# Antibody Fv substitutions against an IS66 Orf2 like protein

The target is an IS66 Orf2 like protein from Succinivibrionaceae, possibly a single domain of it.

Target sequence (residues cited without a prefix): MSILSSTGKILLVREPVCGRFGIHKLMAMISSGSIGVKWNGIDEISVITFNRKRSICKVLHIDQYGVDCTTRILNTGLFQVLFEEDALPIHLTRNELESLLGNGSFPTRKLDNVA

Starting Fv (heavy chain H: and light chain L:, each numbered sequentially): VH: QVQLQESGPGLVKPSETLSLTCTVSGGSISSSYYSWGWIRQPPGKGLEWIGSIHFTGRTYYNPSLKSRVTISVDTSKNQFSLKMNSMTAADTAVYYCARISGFYDSGPPPRGSLTFDYWGQGTLVTVSS VL: QSALTQPPSVSGAPGQRVAISCTGSSAIIGDGRSVHWYQQLPRTAPKLLIYGNSLRASGVPDRFSGSQSGTSASLVITGLQPEDEADYFCQSYDRSVSAKVFGTGTKVTVL

Modelled complex:
Amino acid sequence: MSILSSTGKILLVREPVCGRFGIHKLMAMISSGSIGVKWNGIDEISVITFNRKRSICKVLHIDQYGVDCTTRILNTGLFQVLFEEDALPIHLTRNELESLLGNGSFPTRKLDNVA
Amino acid sequence: QVQLQESGPGLVKPSETLSLTCTVSGGSISSSYYSWGWIRQPPGKGLEWIGSIHFTGRTYYNPSLKSRVTISVDTSKNQFSLKMNSMTAADTAVYYCARISGFYDSGPPPRGSLTFDYWGQGTLVTVSS
Amino acid sequence: QSALTQPPSVSGAPGQRVAISCTGSSAIIGDGRSVHWYQQLPRTAPKLLIYGNSLRASGVPDRFSGSQSGTSASLVITGLQPEDEADYFCQSYDRSVSAKVFGTGTKVTVL
């Protein structure tokens, strides 16, 4: 299932997550809220994680029927992400996710009156 | 527009526990876009971050205060709270609650950190016998 | 002691330019952590002025600008106005102590 065809929220986790964790470990972390994201059991979401070296991206797509996990590595370079220990996730647009997965980064976002 | 308002006693005796509540209006405390923080300012002095909480209950504390600080959230009341044990005269300050929002730029090099984008008006807490 | 150092005060006449420095270590500034600036008018709460080193918060006049280079950040006020008389604080994150940190603060006086 393509994560770019998803209609759910897209959440970038801002603390490193081990690149060797599979679907079950990642789901346990999301269910407990231990990485700053907690799934409500109903809504479609995609959760984006990176290992500490920023060489491996995991995309965990969750809906009420199941879970997909995609592992992505860039042909060259590392993902341009900055970890924040307070673990406040970043909500991405589909265009931002596409840029991140293709180019390793997405453009500057203004702090504003989003809410 | 989101608004934050601190409430609690203005006078606390030495060694007792401070308890403050921040009521959030004009927005939901349960938003995954934001977290919620406490900051204090002794009279005529600078600002010190105390700690923060996400609506999931996950907390982050200033290590210098961690041993005596507890922050909690009540999503049903749209509130978050601060408890600080063993108060002394050095803890006399204006206490603020604030909303925390993220700035993030993933361009080379990546840049970002958390900022306090909306503040309550503050409440003076005096520690005196 | 704060890990972000600011001059205690700066002053200028109306219409002049003033600059406020904020100096830290590479564990605070220059490792990708952004610097934010707050304005605190007398007897009021701080208000976000500049975030992400150089982005103005909503409603902030363009005479306020920010920049970052090396382990220092700067807030510049051009065309200084009487209402700019306030305390200004920088803020970032200090990896060495795992804490959000504020600068020592700068009082701007309009002559």

Every structure and outcome here comes from a model that predicts and rates the interface; nothing is measured.

## The target's Asp86 and Ile90 region

Trial 1 is H:Tyr60→Lys + H:Phe103→Asp + H:Tyr118→His + L:Lys100→Arg. H:Tyr60 rests against the target's Asp86, which forms a salt bridge with L:Lys100. H:Phe103 meets Thr108, and H:Tyr118 has no stable partner. The variant is predicted to bind far worse, so the start remains the running best. The model finds no reliable placement, leaving the cause open.

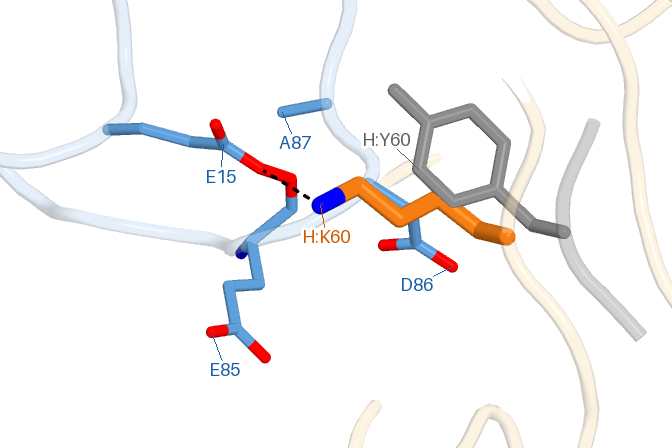
H:Tyr60→Lys, with the old side chain gray, the new one orange and the target's Glu15, Glu85, Asp86 and Ala87 blue. Dashes in these pictures mark polar contacts in a single prediction; only those that persist from model to model count as bonds in the text.

Trial 2 is H:Ser35→Ala + H:Arg58→Lys + H:Tyr104→Arg + H:Gly112→Ile. H:Ser35 grazes the target's Leu88, H:Arg58 pairs with Glu15, H:Tyr104 lies among Arg14, Leu82, Ile90 and Phe106, and H:Gly112 skims Leu82 and Glu84. Predicted affinity rises sharply, and this becomes the running best. In a shifted pose, H:Arg104 forms a salt bridge with Glu96 and hydrogen-bonds to the His91 backbone, though it sits near the like-charged Arg109. H:Ile112 covers Ile90, H:Lys58 keeps Glu15, and H:Ala35 changes little. The new charge pair and hydrophobic contact plausibly help, but neither is tested alone.

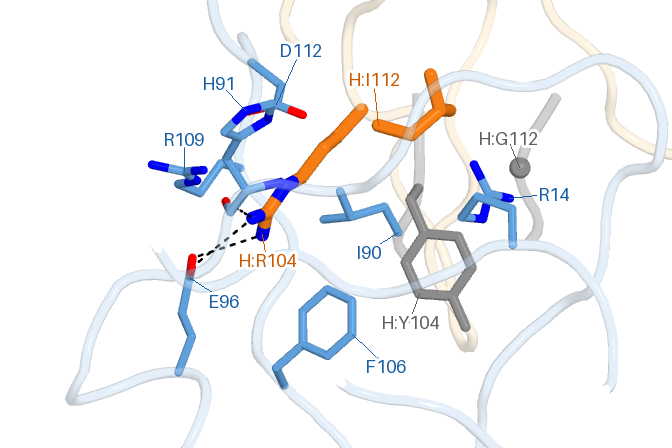
H:Tyr104→Arg + H:Gly112→Ile with the target's Arg14, Ile90, His91, Glu96, Phe106 and Arg109.

## CDR-H1 and the target's His91

Trial 3 is H:Tyr33→Phe + H:Tyr34→His + H:Gly102→Asp + L:Arg33→Lys. H:Tyr33 contacts the target's His91 and Asn113, H:Tyr34 and H:Gly102 brush Leu88, and L:Arg33 pairs with Glu84. By the model, binding is much less likely than for the running best. The pose moves, H:Phe33 keeps only His91, and L:Lys33 loses the salt bridge. H:Asp102 presses a carboxylate against the nonpolar Ile90, which may be costly.

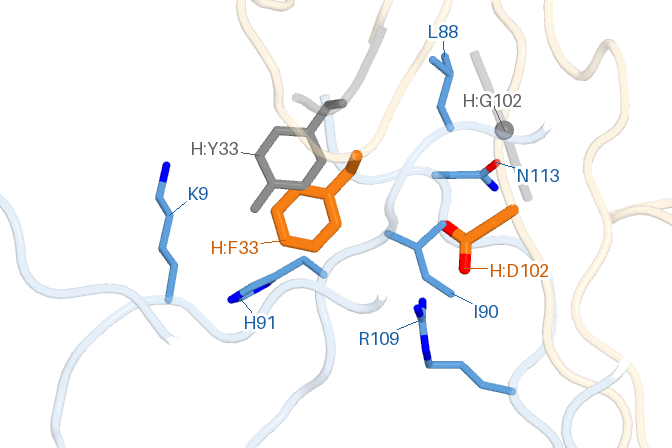
H:Tyr33→Phe + H:Gly102→Asp with the target's Leu88, Ile90, His91 and Asn113.

Trial 4 is H:Ser32→Ala + H:Arg99→Ser. H:Ser32 hydrogen-bonds to the target's His91, while H:Arg99 has no lasting target contact. The pair is predicted to weaken binding greatly and is dropped. No trustworthy pose emerges. Alanine cannot make that hydrogen bond, but losing H:Arg99 could also unsettle CDR-H3.

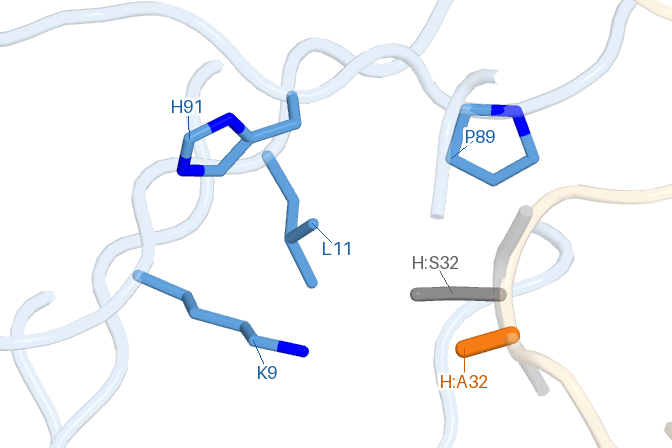
H:Ser32→Ala beside the target's Lys9, Leu11, Pro89 and His91.

## CDR-H2 and the middle of CDR-H3

Trial 5 is H:Phe55→Tyr + H:Pro109→Ile. H:Phe55 has no consistent contact, and H:Pro109 lies along the target's Gln80, Val81 and Leu82. This design is predicted to bind better and takes over as the running best. H:Tyr55 settles against Val37, Lys38 and Pro89 and hydrogen-bonds to the Lys38 backbone, while H:Ile109 keeps proline's partners. H:His54 gains a hydrogen bond to Asp86, though H:Tyr60 gives up Glu15 and Glu85. The added hydroxyl may anchor CDR-H2, but its share cannot be separated from the isoleucine's.

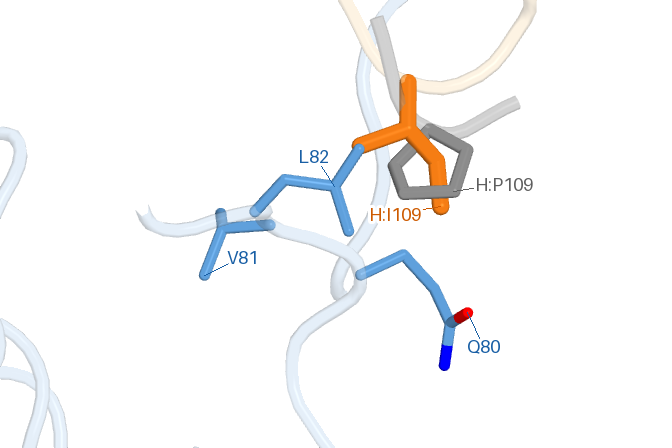
H:Pro109→Ile against the target's Gln80, Val81 and Leu82.

Trial 6 is H:Tyr33→Ile + H:Arg104→Leu + H:Asp105→Tyr + H:Ile112→Thr. H:Tyr33 leans on the target's His91, H:Arg104 holds Ile90, His91 and Glu96, H:Asp105 grazes Leu111, and H:Ile112 meets Glu84 and Ile90. Predicted affinity falls steeply, and the running best stands. The binder repositions, with H:Ile33 at Asn113 and Val114, H:Thr112 bonding to Arg14, and H:Tyr105 against Ile90, Phe106 and Leu111. H:Leu104 cannot pair with Glu96, and the new contacts apparently fail to replace the old anchors.

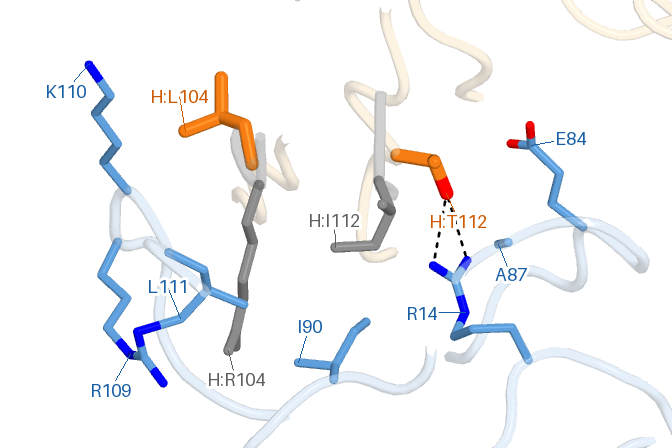
H:Arg104→Leu + H:Ile112→Thr with the target's Arg14, Glu84, Ile90 and Leu111.

Trial 7 is H:Gly102→Ala + H:Ile109→Phe + H:Arg111→Asn + L:Leu55→Pro. H:Gly102 skims the target's Leu88, H:Ile109 spans Gln80 to Leu82, H:Arg111 lies against Leu82 and Glu84, and L:Leu55 has no regular partner. The variant is far less likely to bind, by the model, and is set aside. H:Ala102 meets Leu88, but H:Phe109 loses Gln80, and both H:Asn111 and H:Ile112 lose Glu84. A looser grip on this target loop may be responsible.

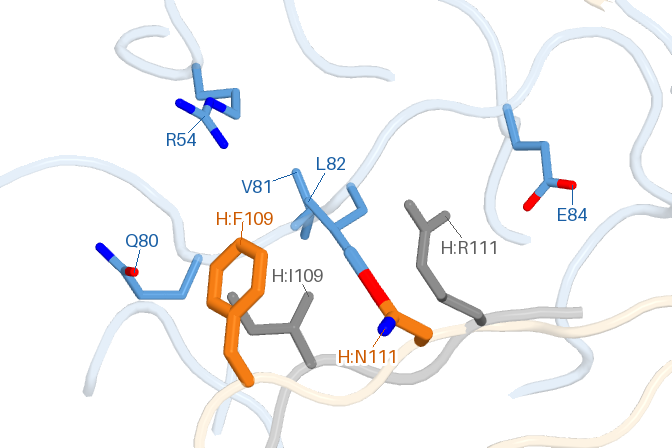
H:Ile109→Phe + H:Arg111→Asn with the target's Gln80, Val81, Leu82 and Glu84.

Trial 8 is H:Gly102→Ser + H:Arg104→Tyr. The glycine sits at the edge of the target's Leu88, and the arginine engages Ile90, His91 and Glu96. Binding is predicted to be much worse, so neither is kept. In an altered pose, H:Tyr104 contacts Ile90 and Phe106 without the salt bridge or backbone hydrogen bond. Together with trial 6, this suggests that position 104 needs arginine's reach and charge, although H:Ser102 may contribute.

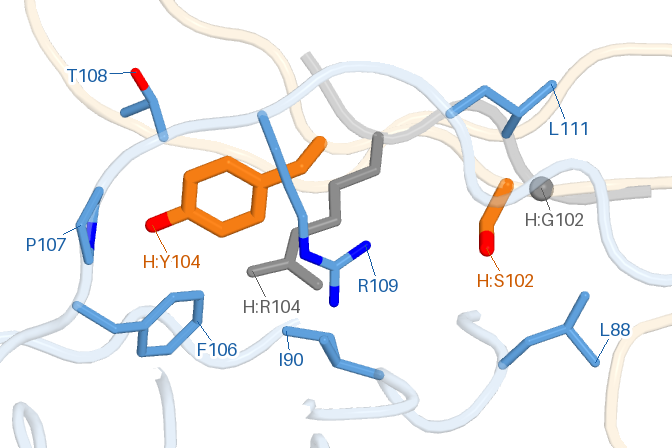
H:Gly102→Ser + H:Arg104→Tyr with the target's Leu88, Ile90, Phe106 and Leu111.

Trial 9 is H:Tyr34→Pro + H:Tyr55→Asn + H:Pro110→Arg + L:Arg33→Gln. H:Tyr34 brushes the target's Leu88, H:Tyr55 holds Val37, Lys38 and Pro89, H:Pro110 rests on Phe106, and L:Arg33 now only grazes Glu84 and Glu85. Predicted affinity falls far below that of the running best. The model cannot settle on a complex. Losing the ring at H:55 or moving prolines in and out of loops could each be disruptive.

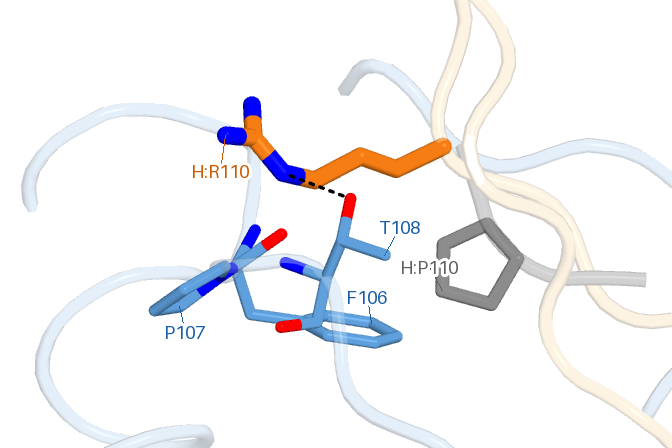
H:Pro110→Arg beside the target's Phe106, Pro107 and Thr108.

## Around the target's Leu88 and His91

Trial 10 is H:Gly102→Tyr + H:Ile112→Tyr. H:Gly102 hardly reaches the target's Leu88, while H:Ile112 covers Ile90 and bonds to Glu84 through its backbone. The pair is predicted to weaken binding and is not retained. H:Tyr102 meets Leu88 and bonds to the His91 backbone, and H:Tyr112 contacts Arg14 and Ile90. However, the Glu84 bond disappears and H:Arg104 leaves Ile90, so the rings may crowd their neighbors.

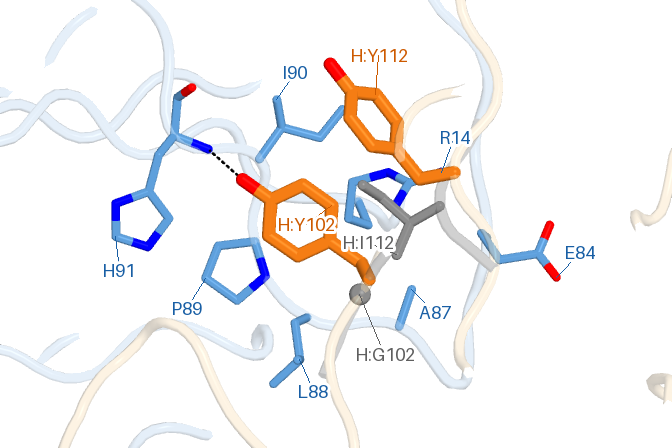
H:Gly102→Tyr + H:Ile112→Tyr with the target's Arg14, Glu84, Leu88, Ile90 and His91.

Trial 11 is H:Ser32→Thr + H:Asp105→Ala. The serine hydrogen-bonds to the target's His91, and the aspartate skims Leu111. The model rates this variant less likely to bind, leaving the running best in place. H:Thr32 keeps His91 and adds a hydrogen bond to Lys9, while H:Ala105 has no stable contact. These contacts do not explain the decline.

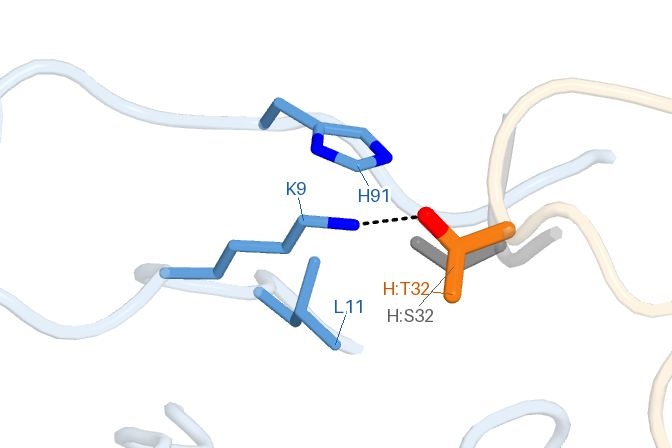
H:Ser32→Thr with the target's Lys9, Leu11 and His91.

Trial 12 is H:Tyr34→Leu + H:Tyr55→Ser + H:Gly102→Ala + L:Leu55→Thr. H:Tyr34 and H:Gly102 lightly touch the target's Leu88, H:Tyr55 engages Val37, Lys38 and Pro89, and L:Leu55 has no steady partner. The design is predicted to bind far worse and is discarded. No dependable pose is found. As in trial 9, H:55 loses its ring, but H:Tyr34 is also replaced both times, so either could matter.

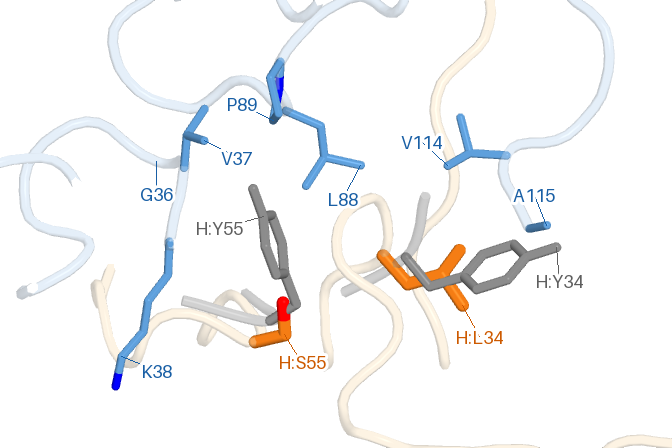
H:Tyr34→Leu + H:Tyr55→Ser near the target's Val37, Lys38, Leu88 and Pro89.

## The target's Gln80 to Glu85 loop

Trial 13 is H:Arg111→Ile + L:Arg33→Tyr. H:Arg111 contacts the target's Leu82 and Glu84, and L:Arg33 brushes Glu84 and Glu85. Predicted affinity drops heavily, and the running best is unchanged. L:Tyr33 lies along Leu82 to Glu84 and bonds to the Phe83 backbone, but H:Ile111 keeps only Leu82, and H:Ser32 loses its His91 bond. Removing positive charge beside an acidic loop may outweigh the added packing.

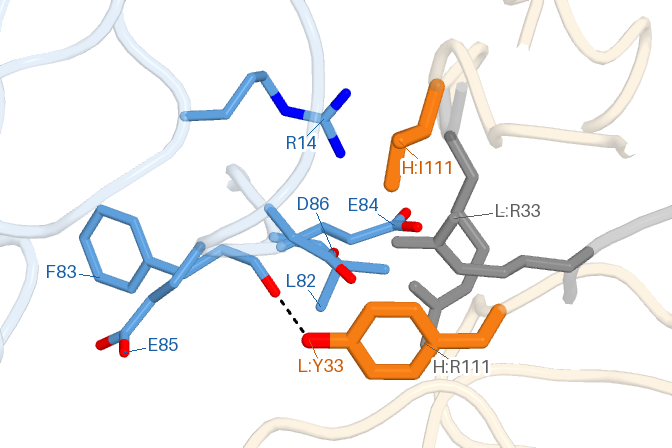
H:Arg111→Ile + L:Arg33→Tyr with the target's Leu82, Phe83, Glu84 and Glu85.

Trial 14 is H:Tyr33→Gly + H:Asp105→Leu + H:Ile109→Val + H:Ile112→Tyr. H:Tyr33 rests on the target's His91, H:Asp105 grazes Leu111, H:Ile109 spans Gln80 to Leu82, and H:Ile112 meets Glu84 and Ile90. The set is predicted to weaken binding severely and is not adopted. H:Val109 moves to Leu82 and Phe106, H:Tyr112 contacts Leu88 and Ile90, and H:Leu105 adds nothing. H:Gly33 and H:Ser32 both lose His91, and H:Tyr55 loses Lys38, so the cost is probably shared.

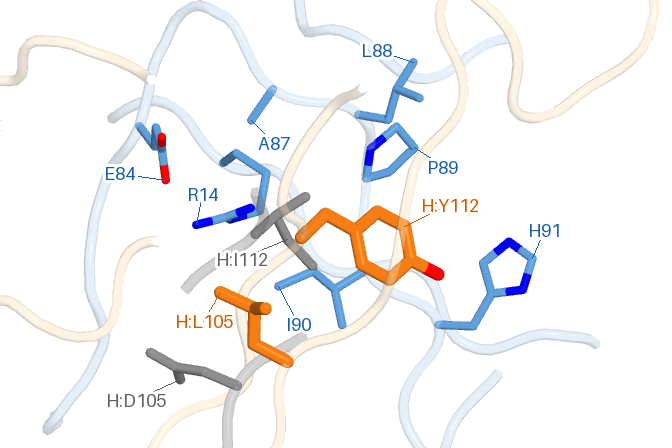
H:Asp105→Leu + H:Ile112→Tyr near the target's Glu84, Leu88, Ile90 and His91.

## The whole interface

The overall best is the trial 5 design, which carries H:Ser35→Ala + H:Phe55→Tyr + H:Arg58→Lys + H:Tyr104→Arg + H:Pro109→Ile + H:Gly112→Ile. It is predicted to bind far better than the start, with a confidently modelled interface.

Final sequence: VH: QVQLQESGPGLVKPSETLSLTCTVSGGSISSSYYAWGWIRQPPGKGLEWIGSIHYTGKTYYNPSLKSRVTISVDTSKNQFSLKMNSMTAADTAVYYCARISGFRDSGPIPRISLTFDYWGQGTLVTVSS VL: QSALTQPPSVSGAPGQRVAISCTGSSAIIGDGRSVHWYQQLPRTAPKLLIYGNSLRASGVPDRFSGSQSGTSASLVITGLQPEDEADYFCQSYDRSVSAKVFGTGTKVTVL

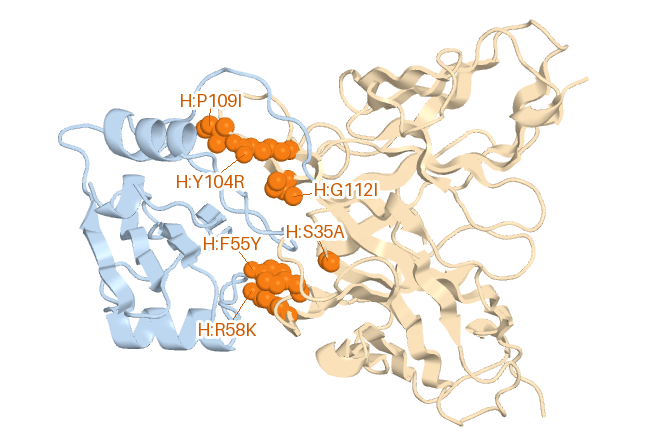
The whole final complex, with the target pale blue, the binder pale orange and side chains that differ from the start as orange spheres.

The predictions favor positive side chains facing the target's acidic residues: H:Arg104 at Glu96, H:Lys58 at Glu15, L:Lys100 at Asp86 and H:Arg111 beside Glu84. They favor aliphatic packing from H:Ile112 on Ile90, H:Ile109 along Gln80 to Leu82, and H:Pro110 on Phe106. Tyrosine at H:55 offers both a ring and a hydrogen bond to the Val37 and Lys38 loop. H:Ser32 and H:Tyr33 hold His91, while H:His54, L:Tyr93 and L:Ser98 supply hydrogen bonds to Asp86 or Glu85.

The predictions disfavor neutral residues at H:104 or H:111, small ones at H:55, tyrosine at H:112 and any tested replacement of H:Gly102. Each was tried only alongside other substitutions, so these cautions are inferences. New contacts repeatedly fail to raise predicted affinity when established ones are lost with them.